The target is ferrous iron transport protein A from Helicobacter.

Target sequence: MTLYEGKKGNNYKITALKTTDTAIKYRLISMGIYKNAQVKLCNHTLKKSTLSVLVGGVQVALRDSEAREIEVCAV

Starting antibody Fv, with each chain numbered sequentially: VH: EVQLVESGGNLVQPGGSLRLSCEVSGFTVSSYLISWVRQAPGQGLEWLSIITLLGQKVYAESVKDRFTISRPDSKNTLYLQMNSLRAEDTGTYFCARSSGETDGGMDVWGQGTTVTVSS VL: DIQMTQSPSSLSASVGDRVTITCQASQDISTHLNWYQQKPGKAPKLLIYGASNLHTGVSSKFSGSGSGTHFTLTISSLQPEDIATYYCQQFYELPLSFGGGTKVEIK

A model of the two together, with the target as the first chain:
């Protein structure tokens, strides 16, 4: 499943970053979103165009397009 | 001018400790991914550690639990604390900056600092 | 973790030869593969990023190709200044990893 399909309040483990965009991949890794990292889905906008996740105690905003390319499993 | 300068390499006995510094100039240390990479004499490059922009620390299995990376905000400097040193830790230690423009390619390197672990 | 395997480990070629070095990833890494040149006593220098993109200031005699698990670095015409060890490195996931290197010499 992807992070986009996640449920608010749940914790997930990153299993893969599927993006082919080099700048997006660097940005995700640099924010602590990488394979085996844990994130918590905190919130999203009404249309789910933006999601917020908790990474190591810091909230990080993700676009829907980014979240759809982040593969996760439930923890 | 973008530059990284490593220091703190020395001769130490097995089981000893050493702290390496990577002083950066021309950019803010917390704005880029910077790795520690080592090279044993006559051997290949081995990636050791990175600290993310948000402060998560990742290590190679070979140094996990013995080495600690840090990046204090008040100094434009990256550190590597090395404990429980072994003979196989002997080598040249580099810091290297990655960027998104180069797909995480390490486009700026320091000259390295030499660590020797010997009785 | 992703293991990177380079071949050959060393090679010797004549001036003017076309040289090809390969790098194999233990899993699909898309195009997230970088190449470095390291001359003796010096720090590595980035040559190619994202499998095929020439880094600024690098001679066009170097080219890279591949995706997935199989990648190549080509030197179109080997010259004395190209004597070095060449490394691949993946940026697909943490921890990062380098290949074992390919030492290039002139006969």
């Amino acid at each position: 499943m992807t992070l986009y399909e996640g449920k608010k309040g749940n914790n997930y483990k990153i299993t893969a970053l599927k993006t082919t965009d080099t700048a997006i991949k660097y940005r995700l890794i640099s924010m602590g979103i990488y394979k085996n990292a844990q994130v918590k889905l905190c919130n999203h906008t009404l249309k789910k165009s933006t999601l917020s996740v908790l990474v190591g105690g810091v909230q990080v905003a993700l676009r829907d397009s980014e979240a759809r390319e982040i593969e996760v499993c439930a923890v | 001018e973008v530059q990284l300068v490593e220091s703190g390499g020395n001769l130490v006995q097995p089981g000893g400790s050493l702290r390496l510094s990577c002083e950066v100039s021309g950019f803010t240390v917390s704005s880029y991914l910077i790795s520690w990479v080592r090279q044993a004499p006559g051997q290949g490059l081995e990636w050791l550690s990175i600290i993310t922009l948000l402060g998560q620390k990742v290590y190679a299995e070979s140094v996990k639990d013995r080495f600690t990376i840090s990046r204090p905000d008040s100094k434009n400097t990256l550190y590597l604390q090395m404990n429980s040193l072994r003979a196989e830790d002997t080598g040249t230690y580099f810091c290297a900056r990655s960027s998104g423009e180069t797909d995480g390619g390490m486009d700026v390197w320091g000259q390295g600092t030499t660590v020797t672990v010997s009785s | 973790d992703i293991q990177m395997t380079q071949s050959p480990s060393s090679l010797s070629a004549s001036v003017g030869d076309r040289v090809t070095i390969t790098c194999q990833a233990s899993q699909d890494i898309s195009t997230h593969l970088n190449w470095y040149q390291q001359k003796p006593g010096k720090a590595p220098k980035l040559l190619i990023y994202g499998a095929s993109n020439l880094h600024t200031g690098v001679s066009s005699k170097f080219s890279g190709s591949g995706s997935g698990t199989h990648f190549t670095l080509t030197i179109s015409s080997l010259q004395p200044e190209d004597i070095a060890t060449y490394y691949c490195q993946q940026f697909y996931e943490l921890p990062l990893s380098f290949g074992g290197g390919t030492k290039v010499e002139i006969k």

All structures and outcomes described here come from computation, and none reflects a measured affinity.

The first candidate, heavy-chain L33K, comes out far behind the starting design in the prediction. Heavy-chain Leu33, in CDR-H1, rests against Tyr26 and Ser30 on a target helix, and its backbone forms a hydrogen bond to Tyr26. With lysine, the complex cannot be modelled reliably. A charged group is probably a poor substitute for a compact nonpolar one beside this aromatic ring. The starting design remains the running best.

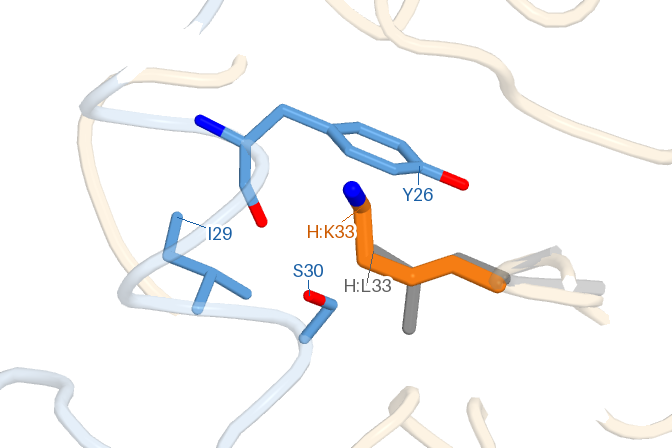
Heavy-chain L33K laid onto the earlier design's pose, with the old side chain in gray, the new one in orange, and target Tyr26, Ile29 and Ser30 in blue. Only one of the repeated predictions is pictured each time, with dashes for its possible hydrogen bonds; the text counts only contacts that most of the models share.

With heavy-chain I34M, the modelled interface improves. Neither isoleucine nor methionine at this CDR-H1 position makes a consistent contact with the target. Nearby, heavy-chain Gln56 gains packing against target Tyr34, while heavy-chain Thr52 loses its contact with target Gly32. The benefit may be indirect, arising from how methionine supports the binding loops. This candidate becomes the running best.

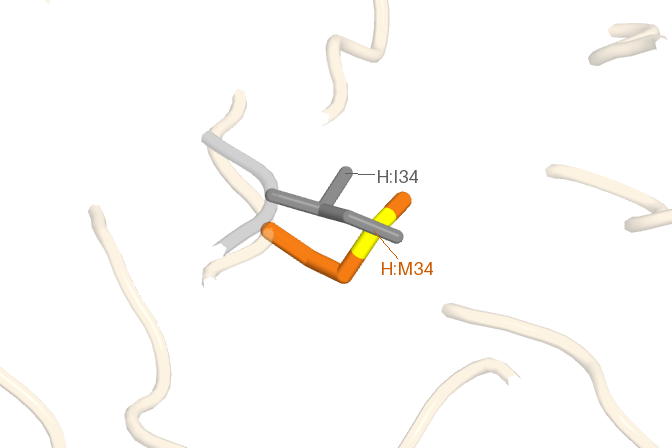
Heavy-chain I34M, with no target residue close enough to be drawn.

Light-chain L94Y is predicted to destabilize the complex severely. Leu94, in CDR-L3, lies against target Ile29 and Tyr34, a hydrophobic surface well matched to an aliphatic side chain. The tyrosine candidate yields no dependable binding geometry, perhaps because its longer, rigid side chain does not fit the same space. Leucine is retained.

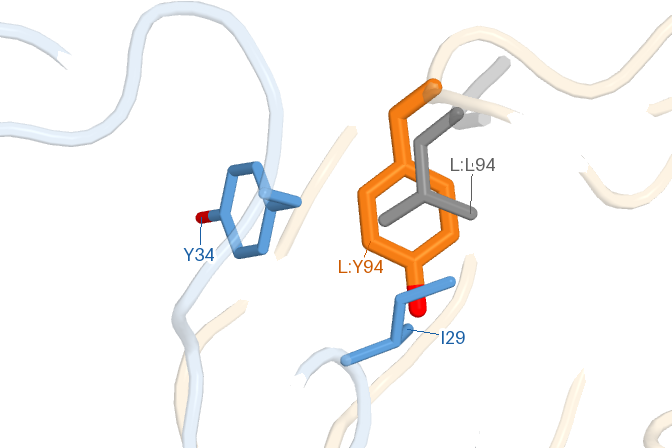
Light-chain L94Y beside target Ile29 and Tyr34.

Heavy-chain Q56N leaves the prediction essentially level with the running best. Gln56, in CDR-H2, contacts Gly32 and Tyr34 in a target loop. The shorter asparagine preserves this packing and adds a hydrogen bond to the Gly32 backbone. Either amide appears to serve, and the added bond brings no clear advantage, so glutamine stays.

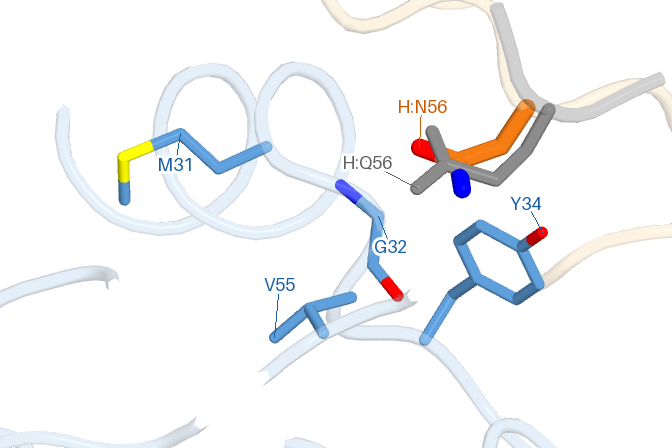
Heavy-chain Q56N with target Met31, Gly32, Tyr34 and Val55.

For heavy-chain G104L, the modelled interface neither improves nor deteriorates appreciably. Gly104, in CDR-H3, only grazes target Tyr26, whereas leucine settles against Tyr26 and Ile29. Light-chain Phe91, however, loses its packing on those same residues. Light-chain His32 also shifts its backbone hydrogen-bond partner from target Thr19 to Thr20, packs against Thr20, and gains a hydrogen bond to target Lys25. Leucine seems to take over a surface that was already covered, and the change is not kept.

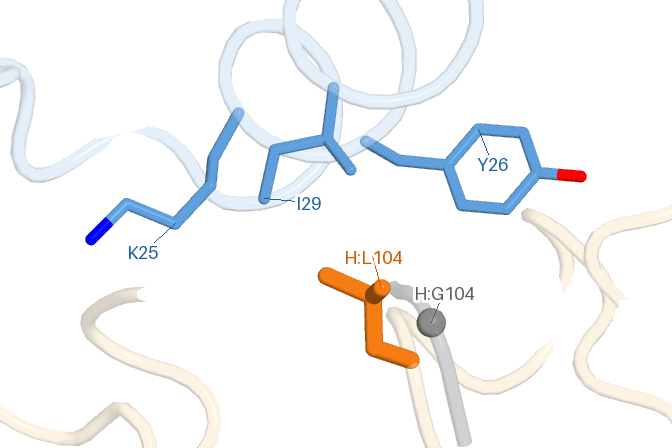
Heavy-chain G104L with target Lys25, Tyr26 and Ile29.

Heavy-chain Y32N comes out ahead in the prediction. Both the original tyrosine and the smaller asparagine at this CDR-H1 position make only marginal contact with target Tyr26. The contact gained lies elsewhere, between light-chain His32 and target Thr20, so the local contacts do not explain the improvement. The running best now carries heavy-chain I34M/Y32N.

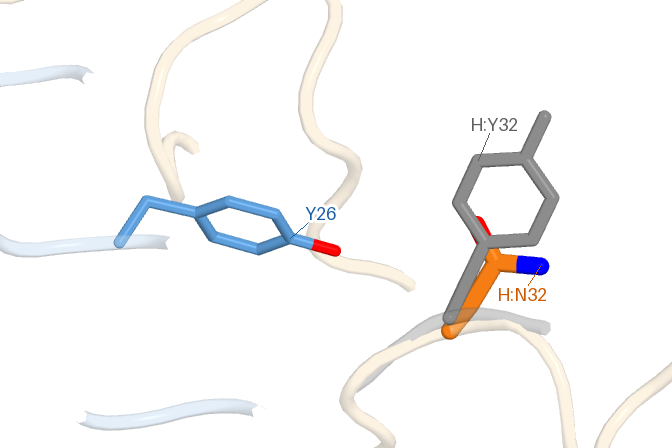
Heavy-chain Y32N near target Tyr26.

The modelled interface deteriorates with light-chain G50R. Gly50, in CDR-L2, scarcely reaches target Thr22. Arginine packs against that residue, but light-chain His32 loses its hydrogen bond to the backbone of target Thr19. The long, charged side chain may disturb its neighbor at a cost greater than the value of the new contact. Glycine is retained.

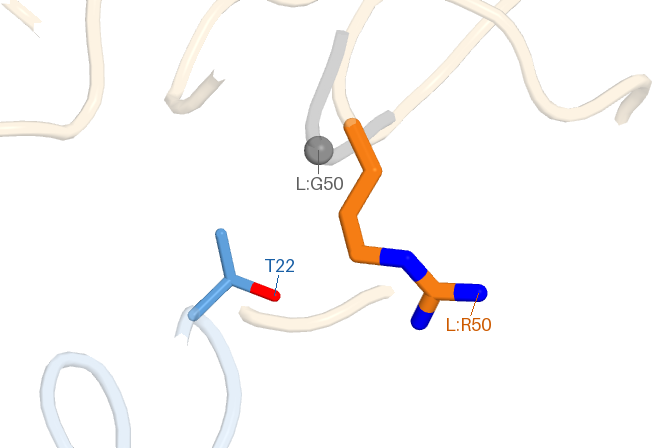
Light-chain G50R near target Thr22.

Heavy-chain L33H falls far behind the running best in the prediction. Leucine packs against target Tyr26 and Ser30, whereas histidine gives no trustworthy model of the complex. Like lysine, histidine brings polar nitrogen atoms and a different shape into a site that appears to prefer a branched hydrocarbon. The change is discarded.

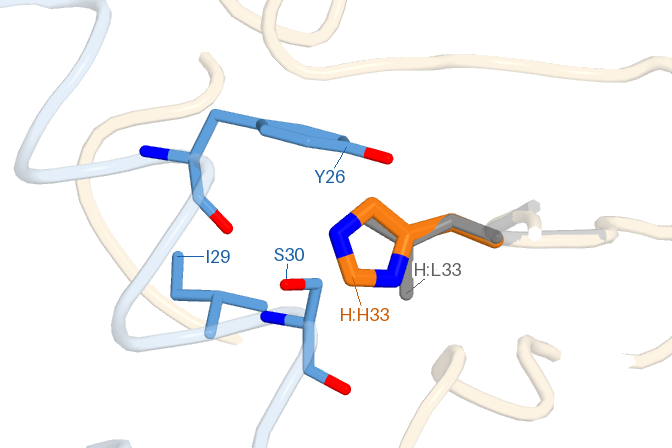
Heavy-chain L33H laid onto the earlier design's pose, with target Tyr26, Ile29 and Ser30.

Light-chain F91P is predicted to destabilize the complex by a wide margin. Phe91, in CDR-L3, covers Tyr26 and Ile29 on the target helix, and with proline the placement of the antibody becomes uncertain. Proline removes the aromatic surface and restricts the loop backbone, either of which could contribute. Phenylalanine stays.

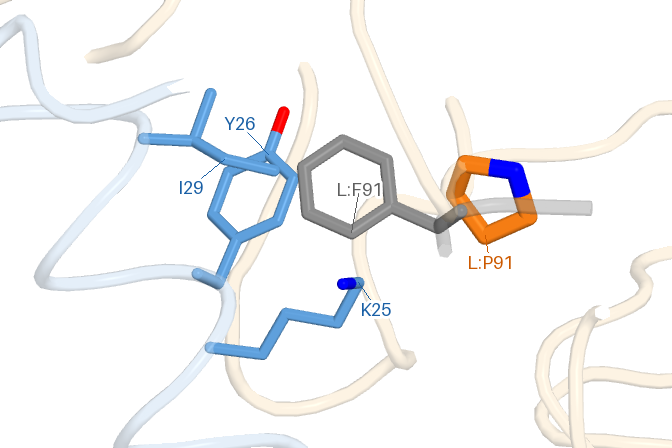
Light-chain F91P with target Lys25, Tyr26 and Ile29.

Light-chain E93D has little effect on the predicted stability of the complex. Glu93, in CDR-L3, forms a salt bridge with target Lys35. Aspartate instead packs against target Tyr34 and Lys35 and forms a hydrogen bond to the Lys35 backbone, while light-chain Tyr92 loses its packing on target Lys25. These exchanges appear to balance, which suggests that the salt bridge itself is replaceable. The running best keeps glutamate.

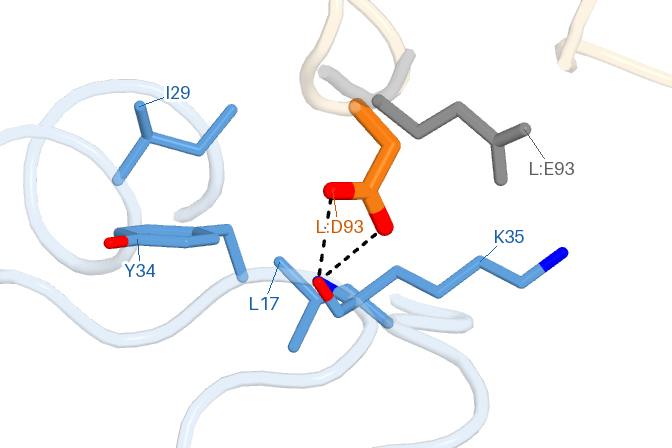
Light-chain E93D with target Leu17, Ile29, Tyr34 and Lys35.

With heavy-chain L54W, the modelled interface deteriorates sharply. Leu54, in CDR-H2, sits against target Met31 and Val58. Tryptophan contacts the same residues, and light-chain His32 loses its packing on target Thr20. The local contacts do not account for so large a loss, although the bulky indole may alter how the antibody sits on the target. Leucine is retained.

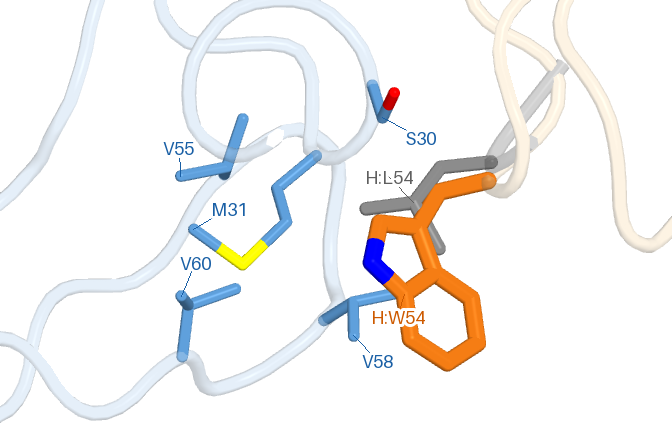
Heavy-chain L54W with target Ser30, Met31, Val55, Val58 and Val60.

Heavy-chain D103W comes out behind in the prediction. In the running best, Asp103 of CDR-H3 forms a hydrogen bond to target Thr22 and packs against Thr22 and Ala23. Tryptophan keeps the packing but not the bond. Light-chain Thr31 gains a hydrogen bond to target Thr22, while light-chain His32 loses its bond to the target Thr19 backbone. A short hydrogen-bond acceptor seems better suited to this end of the target helix, and aspartate stays.

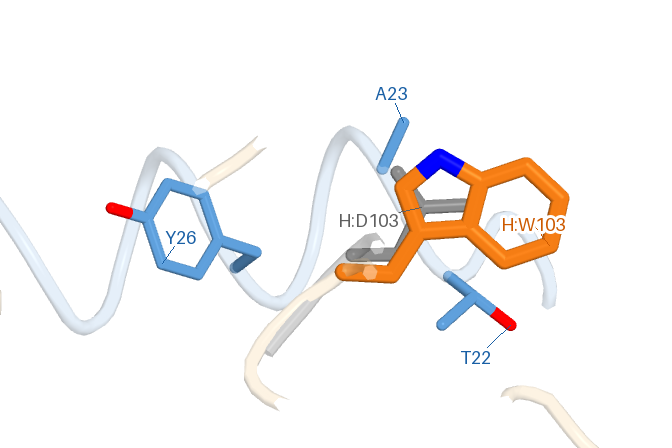
Heavy-chain D103W with target Thr22, Ala23 and Tyr26.

Light-chain E93R is predicted to destabilize the complex greatly. The change replaces the glutamate that pairs with target Lys35 with a positively charged residue, and no reliable bound arrangement emerges. Because aspartate is tolerated here, repulsion from the lysine is a plausible cause, though the greater length of arginine may also matter. The running best is unchanged.

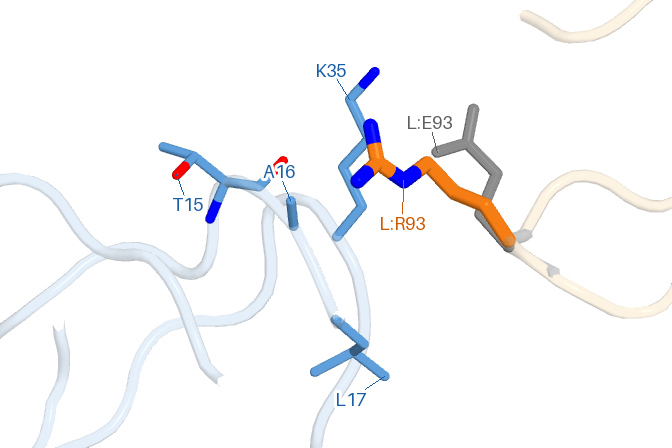
Light-chain E93R laid onto the earlier design's pose, with target Thr15, Ala16, Leu17 and Lys35.

The modelled interface deteriorates markedly with light-chain F91R. Where phenylalanine packs against target Tyr26 and Ile29, arginine only brushes Ile29. Light-chain His32 also loses contact with target Thr20. As with proline, the likely problem is the loss of a well-fitted nonpolar ring over this patch, and the change is not adopted.

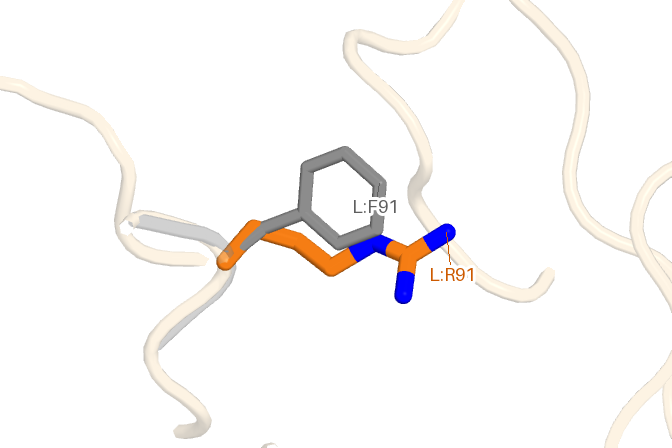
Light-chain F91R with the old binder laid onto the new pose and no target residue close enough to be drawn.

In the prediction, heavy-chain L33G comes out far behind. Glycine gives up the leucine packing on target Tyr26 and Ser30, keeping only slight contact with Tyr26. Heavy-chain Thr52 now reaches target Ser30, the backbone hydrogen bond to target Tyr26 passes from heavy-chain Gly100 to Ser98, and heavy-chain Leu54 loses contact with target Val58. Taken with lysine and histidine, this result suggests that the site needs nonpolar bulk of the right shape, since simply avoiding a polar side chain is not enough. Leu33 stays.

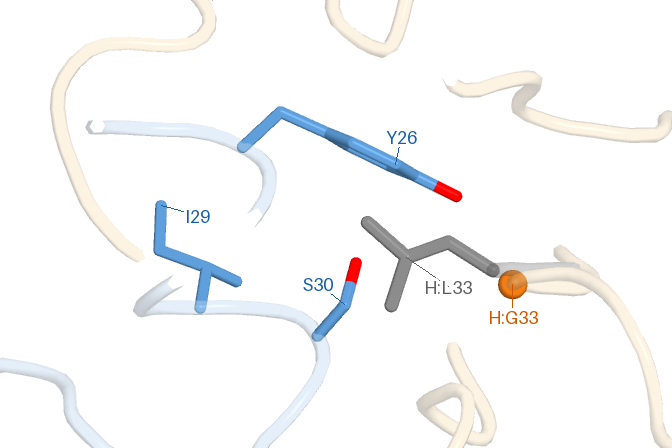
Heavy-chain L33G with target Tyr26, Ile29 and Ser30.

Light-chain F91W is predicted to destabilize the complex. Tryptophan keeps the contact that phenylalanine makes with target Tyr26, but packs against target Lys25 in place of Ile29. The loss is smaller than with proline or arginine, consistent with an aromatic ring being useful here and phenylalanine fitting best across Tyr26 and Ile29. The change is not kept.

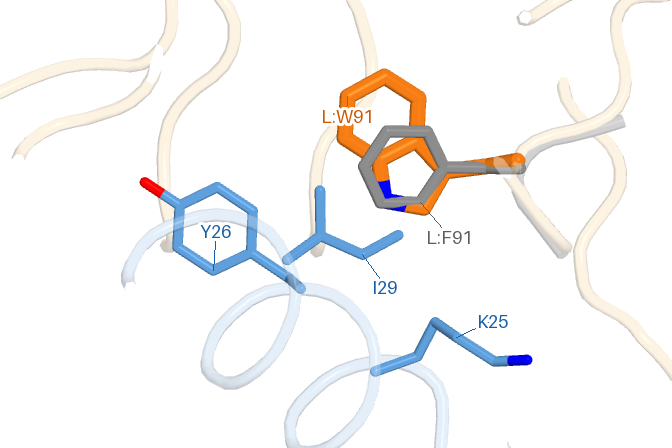
Light-chain F91W with target Lys25, Tyr26 and Ile29.

With light-chain Y92P, the modelled interface deteriorates severely. Tyr92, in CDR-L3, packs against target Lys25 and forms a hydrogen bond to it through its own backbone. Proline keeps the packing but loses the bond, possibly because it reshapes the loop. In the heavy chain, Asp103 loses its bond to target Thr22 and its contact with target Ala23, and Ser98 replaces Gly100 as the backbone partner of target Tyr26. Tyrosine is retained.

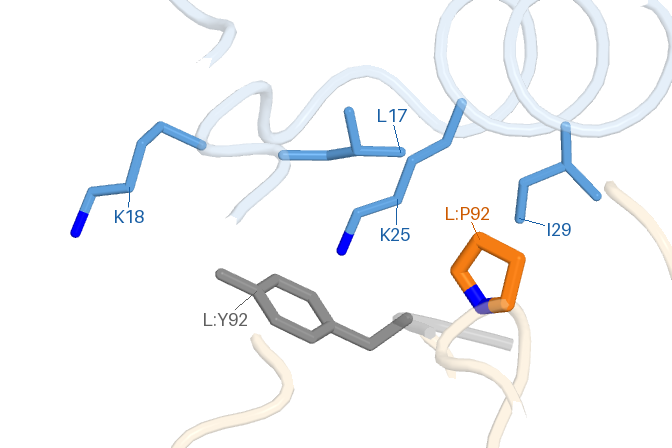
Light-chain Y92P with target Leu17, Lys18, Lys25 and Ile29.

Heavy-chain D103Q comes out behind the running best in the prediction. Glutamine preserves the packing against target Thr22 and Ala23 but lacks the hydrogen bond that aspartate makes to Thr22. Tryptophan shows the same pattern, which suggests that the short reach or the charge of aspartate matters beyond simple contact. Asp103 stays.

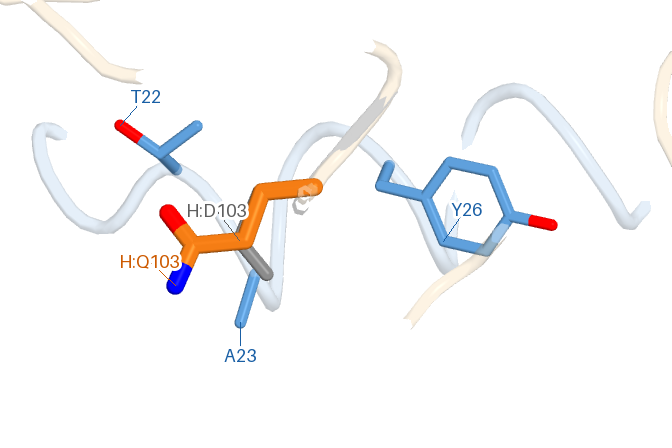
Heavy-chain D103Q with target Thr22, Ala23 and Tyr26.

The best design overall carries heavy-chain Y32N/I34M and an unchanged light chain. It comes out far ahead of the starting design in the prediction, and its interface is modelled with confidence.

Final sequence: VH: EVQLVESGGNLVQPGGSLRLSCEVSGFTVSSNLMSWVRQAPGQGLEWLSIITLLGQKVYAESVKDRFTISRPDSKNTLYLQMNSLRAEDTGTYFCARSSGETDGGMDVWGQGTTVTVSS VL: DIQMTQSPSSLSASVGDRVTITCQASQDISTHLNWYQQKPGKAPKLLIYGASNLHTGVSSKFSGSGSGTHFTLTISSLQPEDIATYYCQQFYELPLSFGGGTKVEIK

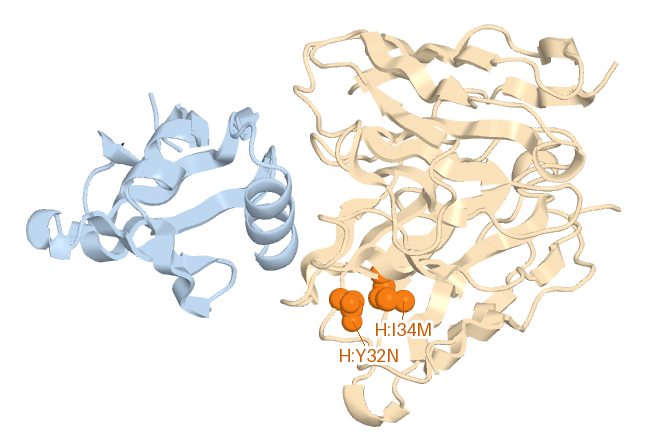
The whole final complex, with the target in pale blue, the binder in pale orange, and side chains that differ from the start as orange spheres.

Against this target, the predictions favor closely fitted nonpolar side chains around the helix bearing Tyr26, Ile29 and Ser30. Heavy-chain Leu33 covers target Tyr26 and Ser30, light-chain Phe91 covers target Tyr26 and Ile29, light-chain Leu94 spans target Ile29 and Tyr34, and heavy-chain Leu54 meets target Met31 and Val58. Every replacement tried at these positions fares worse, whether larger, smaller or more polar.

Around this core, the predictions favor aspartate at heavy-chain 103 for target Thr22, an acidic residue at light-chain 93 facing target Lys35, and either amide at heavy-chain 56 beside target Gly32 and Tyr34. The best model also uses the backbones of heavy-chain Leu53, heavy-chain Gly100 and light-chain Tyr92 to bond with target Ser30, Tyr26 and Lys25, respectively, while light-chain His32 bonds to the target Thr19 backbone. They disfavor proline at light-chain 91 or 92, arginine at light-chain 50, 91 or 93, and larger aromatic rings in place of the fitted leucines and phenylalanine. Added contact alone is not predicted to help, and the gains come from asparagine at heavy-chain 32 and methionine at heavy-chain 34, which have little or no direct contact with the target.